# Antibody Fv variants against an IS200/IS605 family transposase

The target is an IS200/IS605 family transposase from the Bacteroidota/Chlorobiota group.

Target sequence: MPYTRLVLHAVWSVKERKPLMSKFNKDALCCHIREYATGKNIHLLNINGWLDHLHALISLSTDQNVATVMNLIKGESSYWANRNLFWAEHFGWQDDYFAVSVSRSHEERVYRYIENQEKHHRRKTYLDEYYEFIDRFKFENNLSKS

Starting Fv, numbered sequentially along each chain: VH: QVQLQESGPGLVKPSETLSLTCTVSGFPVSDALRHWVRQAPGKGLEWLGVILKGGDTYYNTPFTSRLTISVDTSKNQFSLKLSSVTAADTAVYYCARGVDNYKDHWGQGTLVTVSS VL: EIVLTQSPDFQSVTPKEKVTITCRASQSVETFLHWYQQKPDQSPKLLIKHATTLVSGIPSRFSGSGSGTDFTLTINSLEAEDAATYYCQQAIDSPVTFGQGTKLEIK

In silico complex, binder last:
Amino acid sequence: MPYTRLVLHAVWSVKERKPLMSKFNKDALCCHIREYATGKNIHLLNINGWLDHLHALISLSTDQNVATVMNLIKGESSYWANRNLFWAEHFGWQDDYFAVSVSRSHEERVYRYIENQEKHHRRKTYLDEYYEFIDRFKFENNLSKS
Amino acid sequence: QVQLQESGPGLVKPSETLSLTCTVSGFPVSDALRHWVRQAPGKGLEWLGVILKGGDTYYNTPFTSRLTISVDTSKNQFSLKLSSVTAADTAVYYCARGVDNYKDHWGQGTLVTVSS
Amino acid sequence: EIVLTQSPDFQSVTPKEKVTITCRASQSVETFLHWYQQKPDQSPKLLIKHATTLVSGIPSRFSGSGSGTDFTLTINSLEAEDAATYYCQQAIDSPVTFGQGTKLEIK
């Protein structure tokens, strides 16, 4: 049995960055995603978000990959959200997502960052956070193409 | 046509449990967020809590130990129980349908007086 | 919790005048601020959702503006039937809070 520790920090937003996720719907959706992940043997360490986006901290098994895990979570959660929650307008995720590996020494910091999303976004928008991540990790900016 | 209507006793004794029912018509009670709000005489609106479609509840901080919101889908109703009431709980109680974070339809309100 | 402070508490107004009511939040609520009208002995009625969006069936003389912490409800040409108490409400975070209300009366 291989010894692996593959942890990623994933971030994805509502289509067009619409701030559709009030606290009540956001909390129910996160709760559902935790339940779904458990049922699919996806090791979700933390999930939270604010108004227009979610963050997840995920430990990948050796037989899982980023694309498959993200497709399962985003696809099922969008389907479930539209059937089970009441939205002011149609709910859907933006196609893109951000995902980076997290070293063992940074896991607790990222975990706490995810846990405190409401506090972080009292003064900082998702777009501000997105540009900081893009710059920090040297990705090409894709938001203008959506 | 969406309608909500509160029902229950108009007089409750101190230390007892206030119990109200909201009867919903024009939509399945399971299809919306279900809120309770109250208004003391001559005062403003005070949010009590909400029950989500999945059954999760969120209560305003002063009421977390005393408040229960529940749903009966077979009767198209949702309910409020507030235990250990005092005169400070005298108010008009409203049920309301929530869409996202606003309330688009309200019941007519029912006055509950807490008096010995 | 997020405190919403309305101004004024009370205003006596003349029909046809422009009326402005403000709501200030203790911290940013972005655009998650909503306005309700409550006539005497009636339940609240939603007027404006998401700071600026007029609800279907509400007269066009009502409008809303603002984002973040400072919001305004405007009645451009007051009608006698607009005498009521007006509340702002946020639910960006729990608990849901309302402003203290602004009562408009007709002179």
């Amino acid at each position: 049995m291989p010894y692996t520790r593959l942890v990623l920090h994933a971030v994805w937003s509502v289509k067009e960055r619409k701030p559709l996720m009030s606290k009540f719907n956001k909390d129910a959706l996160c709760c559902h995603i935790r339940e779904y992940a458990t049922g699919k043997n996806i090791h979700l360490l933390n999930i939270n978000g604010w108004l227009d986006h979610l963050h997840a901290l995920i430990s990948l098994s050796t037989d899982q990959n980023v694309a498959t895990v993200m497709n399962l979570i985003k696809g099922e959660s969008s389907y479930w959200a539209n059937r089970n929650l009441f939205w002011a307008e149609h709910f859907g995720w933006q196609d893109d997502y951000f995902a980076v590996s997290v070293s063992r020494s940074h896991e607790e910091r990222v975990y706490r960052y995810i846990e405190n999303q409401e506090k972080h976004h009292r003064r900082k928008t998702y777009l501000d956070e997105y540009y900081e991540f893009i710059d920090r990790f040297k990705f090409e900016n894709n938001l203008s193409k959506s | 046509q969406v309608q909500l209507q509160e029902s229950g006793p108009g007089l409750v004794k101190p230390s007892e449990t206030l119990s109200l029912t909201c009867t919903v018509s024009g939509f399945p009670v399971s299809d919306a967020l279900r809120h309770w709000v109250r208004q003391a005489p001559g005062k403003g609106l005070e949010w009590l809590g909400v029950i989500l479609k999945g059954g999760d509840t969120y209560y305003n901080t002063p009421f977390t130990s005393r408040l229960t919101i529940s749903v009966d889908t077979s009767k198209n109703q949702f309910s409020l129980k507030l235990s250990s009431v005092t005169a400070a709980d005298t108010a008009v109680y409203y049920c309301a349908r929530g869409v996202d974070n606003y309330k688009d339809h309200w019941g007519q309100g029912t006055l509950v007086t807490v008096s010995s | 919790e997020i405190v919403l402070t309305q101004s004024p508490d009370f205003q006596s107004v003349t029909p046809k005048e422009k009326v402005t009511i403000t709501c200030r939040a203790s911290q940013s609520v972005e655009t998650f601020l909503h306005w309700y009208q409550q006539k005497p002995d009636q339940s609240p009625k939603l007027l404006i959702k998401h700071a600026t969006t007029l609800v279907s069936g509400i007269p066009s003389r009502f409008s809303g503006s603002g984002s973040g912490t400072d919001f305004t409800l405007t009645i451009n040409s007051l009608e006698a039937e607009d005498a009521a108490t007006y509340y702002c409400q946020q639910a960006i975070d729990s608990p849901v809070t309302f402003g203290q209300g602004t009562k408009l009366e007709i002179k």

Every structure here, and every gain, loss or neutral effect, is computed rather than measured.

## 1. What does heavy Y58K do to the starting design?

Result: The mutant ranks lower. Heavy Tyr58, in CDR-H2, lies against target Phe24 and Asp27 and hydrogen-bonds to the latter. Lysine could in principle pair with the aspartate, but it has no reliable modelled position. The loss of the ring may be the cost.

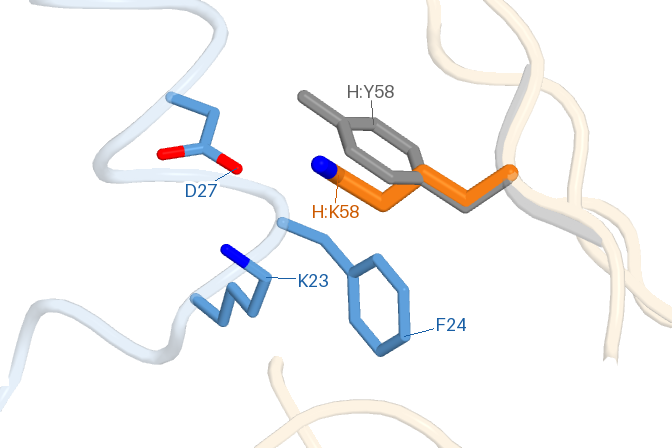
Heavy Y58K overlaid on the earlier pose, with the old side chain gray, the new one orange, and target Lys23, Phe24 and Asp27 blue. Only one of the repeated predictions is pictured each time, with dashes for its possible hydrogen bonds; the text follows the consensus of the predictions, so the two can differ.

## 2. How does heavy Y102R fare?

Result: This change is predicted to diminish binding. Heavy Tyr102, in CDR-H3, only grazes target Ala88, and the arginine's placement is uncertain, so the contacts do not explain the drop.

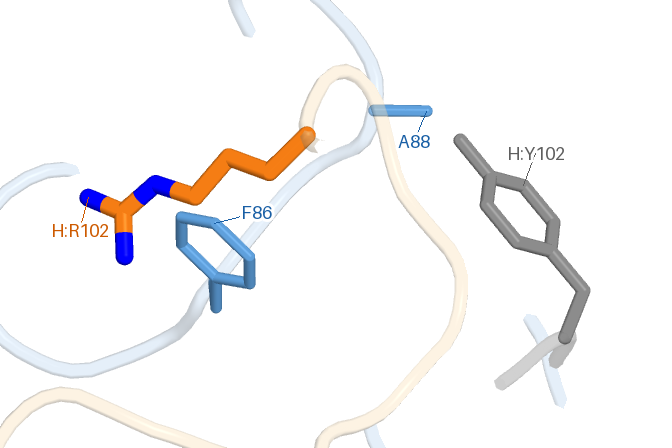
Heavy Y102R overlaid on the earlier pose, with target Phe86 and Ala88.

## 3. What happens with light D93P?

Result: By the model, the mutant is less likely to bind. Light Asp93, in CDR-L3, rests on target Trp50 and forms a salt bridge with target Arg122. The mutant's pose is unresolved, but proline removes the charge and restricts the backbone, and either could hurt.

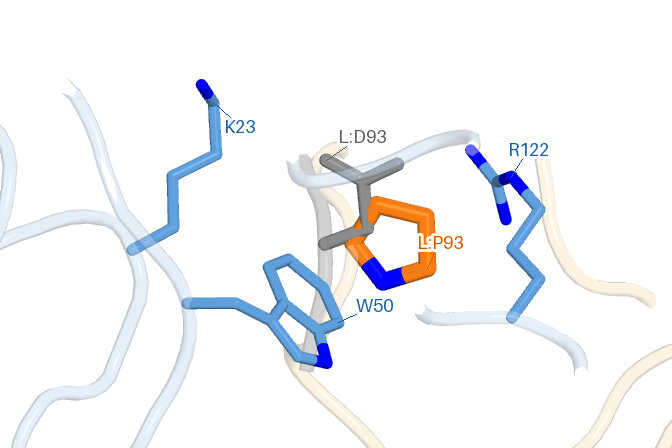
Light D93P overlaid on the earlier pose, with target Lys23, Trp50 and Arg122.

## 4. What is the effect of heavy Y58G?

Result: It ranks lower. No dependable structure emerges, but glycine has no side chain to replace tyrosine's contacts with target Phe24 and Asp27, and it may also loosen the loop.

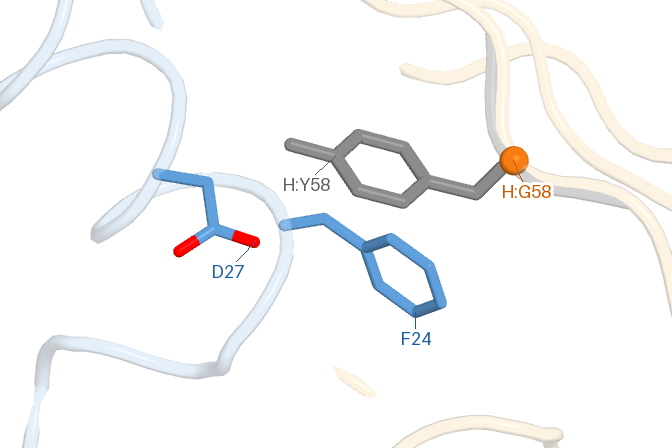
Heavy Y58G overlaid on the earlier pose, with target Phe24 and Asp27.

## 5. And heavy Y58R?

Result: Arginine is also predicted to diminish binding, and its position is unclear. With lysine and glycine ranking lower too, the starting pose seems to favor tyrosine's ring and hydroxyl over a positive charge near target Asp27.

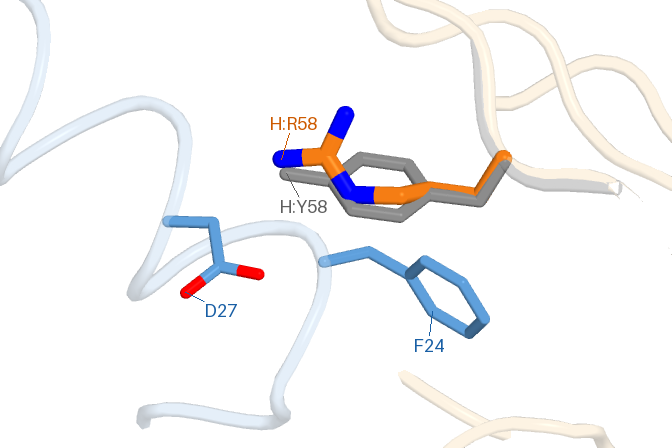
Heavy Y58R overlaid on the earlier pose, with target Phe24 and Asp27.

## 6. How does heavy D100N compare?

Result: The mutant ranks below the working design. Heavy Asp100, in CDR-H3, hydrogen-bonds to target Ser22. Asparagine has nearly the same shape but no charge, which suggests that the carboxylate matters, although the new contacts are uncertain.

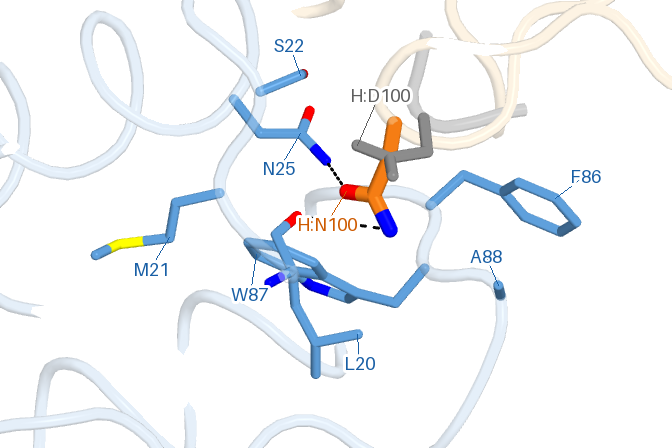
Heavy D100N among target residues including Ser22, Asn25, Phe86 and Trp87.

## 7. What does light I92V do?

Result: It makes the Fv less likely to bind, by the model. Light Ile92, in CDR-L3, sits against target Trp50 and Leu51. Valine is a carbon smaller and may cover this hydrophobic patch less well, though there is no trustworthy pose to confirm it.

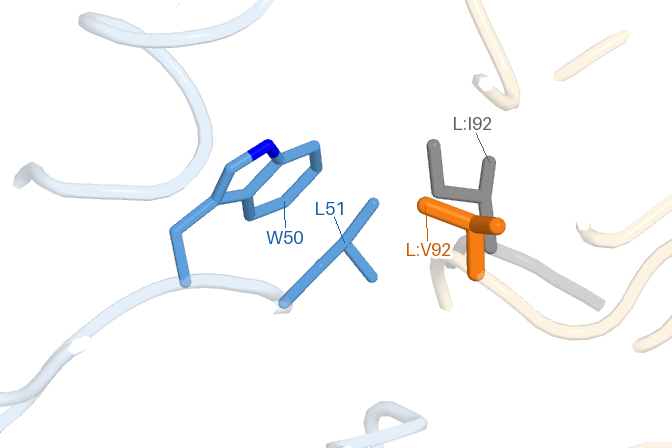
Light I92V beside target Trp50 and Leu51.

## 8. What follows from light F32P?

Result: Binding is predicted to diminish. Light Phe32, in CDR-L1, touches target Pro19, Ser22 and Leu51. The mutant cannot be placed with confidence, but proline has less reach and may distort the loop.

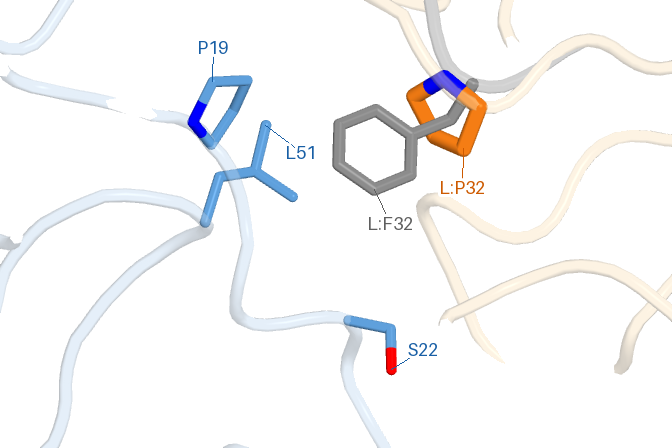
Light F32P overlaid on the earlier pose, with target Pro19, Ser22 and Leu51.

## 9. How does light D93W fare?

Result: It ranks lower, with no settled pose. Tryptophan adds bulk near target Trp50 and cannot keep the salt bridge to target Arg122. Proline also removes the negative charge, making that loss a plausible common cause.

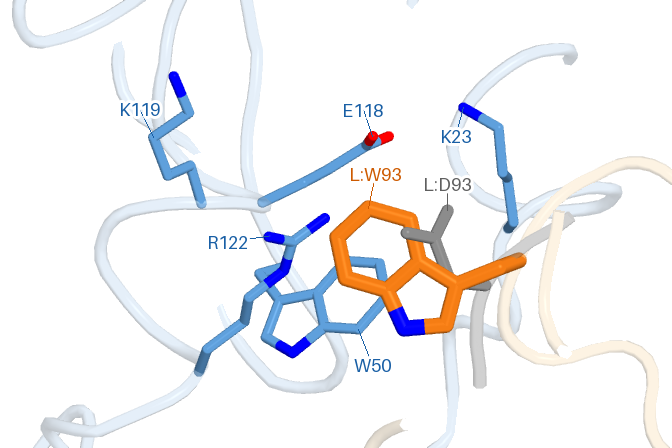
Light D93W among target residues including Lys23, Trp50 and Arg122.

## 10. What about light F32L?

Result: The ranking is about the same. Leucine keeps the contact with target Leu51 but gives up Pro19 and Ser22, while heavy Tyr58 stops packing against target Asp27. Set beside proline, this suggests that a sizeable hydrophobic side chain on an ordinary backbone suffices. The starting Fv remains the working design.

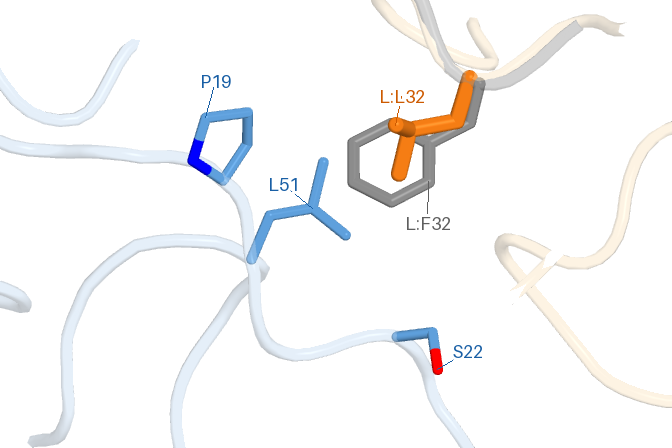
Light F32L beside target Pro19, Ser22 and Leu51.

## 11. What happens with light I92Y?

Result: The mutant ranks far higher and becomes the working design. The pose shifts: where isoleucine meets target Trp50 and Leu51, tyrosine lies against target Ser22 and Lys23, and its backbone hydrogen-bonds to the backbone of Lys23 and Phe24.

Elsewhere, heavy Leu33 gains contact with target Phe86, heavy Asp100 with target Trp87, and light Glu30 with target Trp50. Heavy Trp47 leaves target Phe24, and heavy Tyr58 loses its packing and hydrogen bond with target Asp27. Backbone bonds need no particular side chain, so the large ring probably helps by seating the loop where they can form, something the smaller isoleucine and valine may not do.

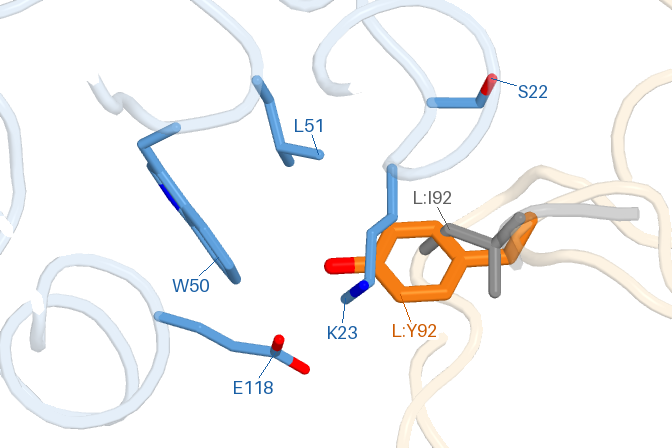
Light I92Y, with the old binder overlaid on the new pose, near target Ser22, Lys23, Trp50 and Leu51.

## 12. What is the effect of heavy V99Y?

Result: Predicted binding is essentially unchanged, and the working design keeps valine. Heavy Val99, in CDR-H3, only brushes target Phe86 and Trp87. Tyrosine packs against Phe86, but heavy Asp100 loses its contact with Trp87, which may offset the gain.

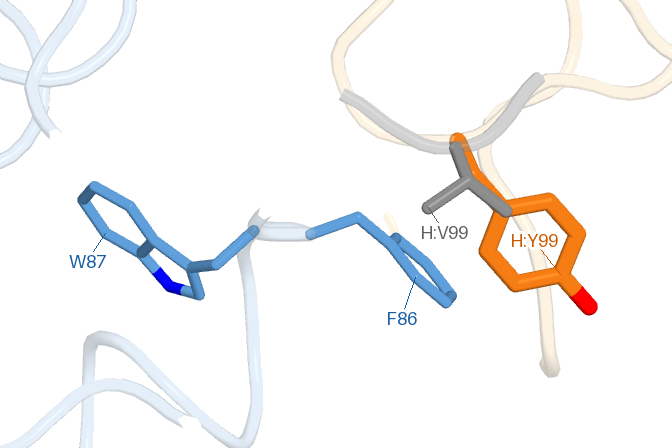
Heavy V99Y beside target Phe86 and Trp87.

## 13. How does heavy N101Y compare?

Result: It ranks about level and is not kept. Both side chains rest on target Phe24 from CDR-H3, and tyrosine adds a hydrogen bond to target Asn25. That bond may do little more than replace one with water.

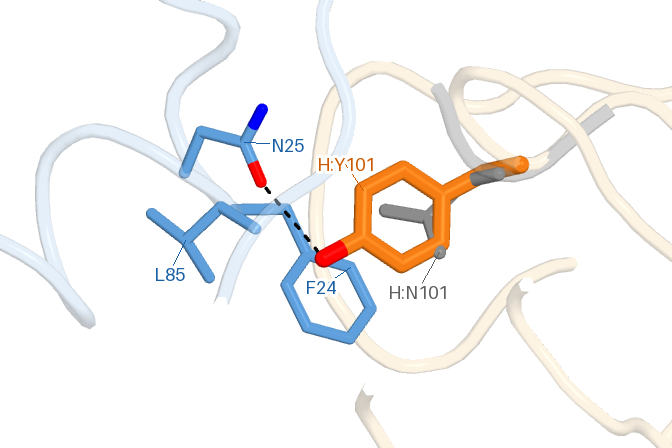
Heavy N101Y beside target Phe24, Asn25 and Leu85.

## 14. What does heavy L52M do?

Result: By the model, the mutant is about as likely to bind, so leucine stays. Heavy Leu52, in CDR-H2, presses on target Phe24, whereas the more flexible methionine just skims target Phe24, Asn84 and Leu85. Close packing here appears not to be critical.

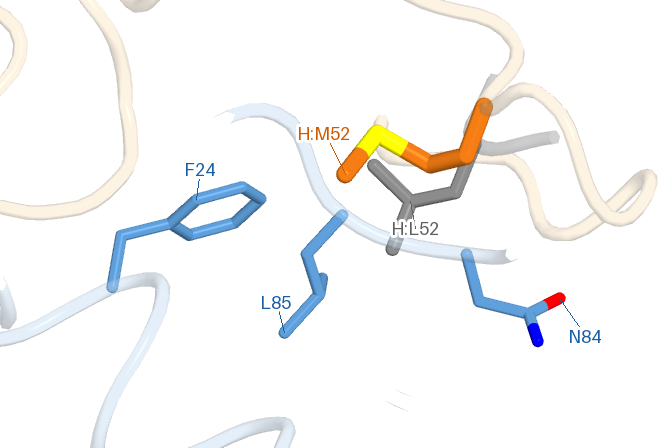
Heavy L52M beside target Phe24, Asn84 and Leu85.

## 15. What follows from heavy L33Q?

Result: The change is predicted to boost binding and joins light I92Y in the working design. Heavy Leu33, in CDR-H1, lies against target Phe86, which glutamine scarcely reaches. Meanwhile, heavy Asp100 gains a hydrogen bond to target Asn25 and loses contact with target Trp87. Glutamine's own contacts do not explain the gain, which may come indirectly from a resettling of CDR-H3.

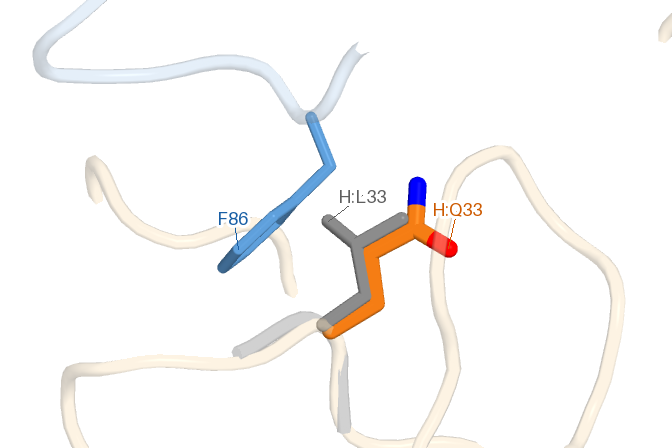
Heavy L33Q beside target Phe86.

## 16. How does heavy V99Y fare in this background?

Result: It ranks higher and is carried forward. Tyrosine again turns valine's glancing contact with target Phe86 into fuller packing, and heavy Asp100 now meets Phe86 too. Heavy Lys53 loses a hydrogen bond to the backbone of target Asn82, and light Glu30 leaves target Trp50.

The same change is neutral in mutant 12, which differs only in having heavy Leu33, so the benefit appears to depend on Gln33. Perhaps glutamine leaves more of the target's ring available to CDR-H3.

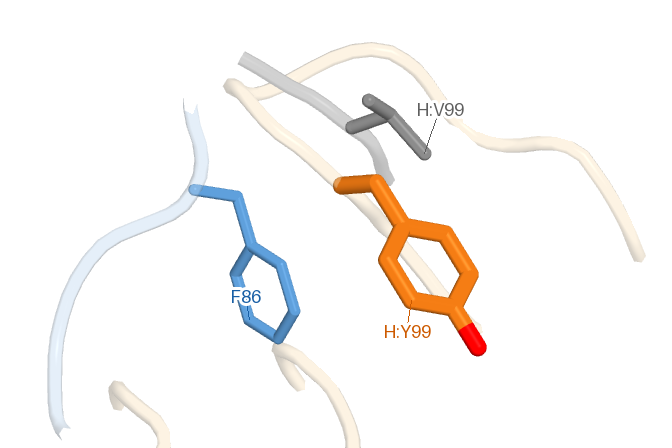
Heavy V99Y beside target Phe86.

## 17. What happens with light Y92F?

Result: The ranking holds about steady, and tyrosine stays. Phenylalanine preserves the packing on target Ser22 and Lys23 and the backbone bonds to Lys23 and Phe24, and also reaches target Trp50 and Leu51. This suggests that the ring matters and the hydroxyl is dispensable.

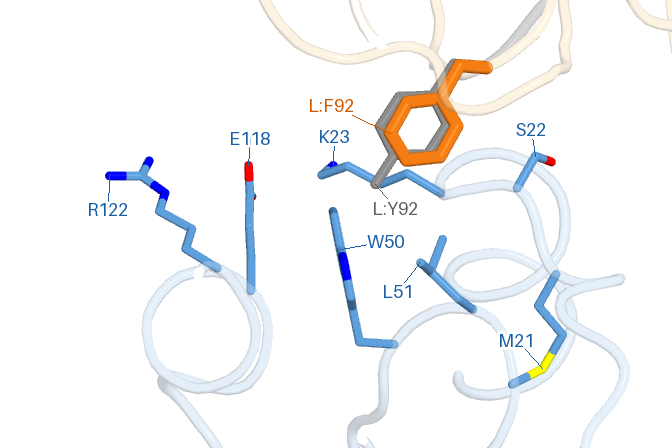
Light Y92F among target residues including Ser22, Lys23, Trp50 and Leu51.

## Which design comes out best?

The Fv carrying heavy L33Q/V99Y and light I92Y is the best overall and ranks far higher than the start.

Final sequence: VH: QVQLQESGPGLVKPSETLSLTCTVSGFPVSDAQRHWVRQAPGKGLEWLGVILKGGDTYYNTPFTSRLTISVDTSKNQFSLKLSSVTAADTAVYYCARGYDNYKDHWGQGTLVTVSS VL: EIVLTQSPDFQSVTPKEKVTITCRASQSVETFLHWYQQKPDQSPKLLIKHATTLVSGIPSRFSGSGSGTDFTLTINSLEAEDAATYYCQQAYDSPVTFGQGTKLEIK

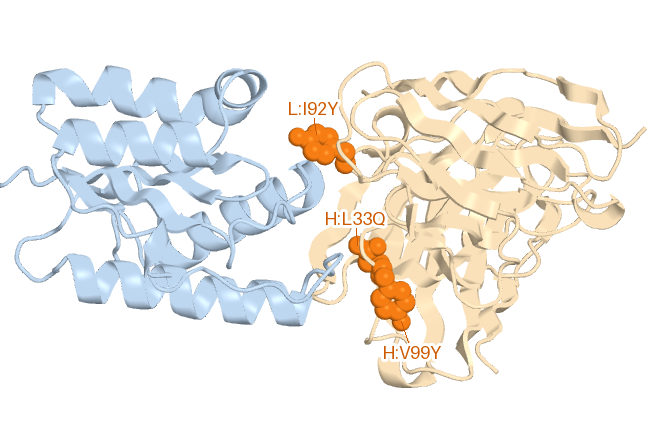
The final complex, with the target pale blue, the binder pale orange, and the side chains of heavy L33Q/V99Y and light I92Y as orange spheres.

## What does this target want from a binder?

The predictions favor a binder that holds both the target's Ser22 to Asn25 stretch and its loop around Phe86. On the first, they favor an aromatic ring at light 92, tyrosine or phenylalanine, with its backbone bonded to target Lys23 and Phe24. Heavy Leu52, Tyr58 and Asn101 and light Ser94 surround target Phe24, with methionine tolerated at heavy 52 and tyrosine at heavy 101. Light Phe32 covers target Met21 and Ser22, and light Asp93 pairs with target Lys23, though it sits near the like charge of target Asp27.

At target Phe86, they favor an aromatic tyrosine at heavy 99 together with a polar glutamine at heavy 33. Both contact that ring in the final model, as do heavy Lys53 and Asp100. The aspartate links the two regions by hydrogen-bonding to target Asn25.

The changes to avoid, all judged against the starting design, are removing the acid at heavy 100 or light 93, replacing heavy Tyr58 with a basic residue or glycine, placing arginine at heavy 102, shrinking light 92 to valine, and putting proline at light 32, where leucine is tolerated.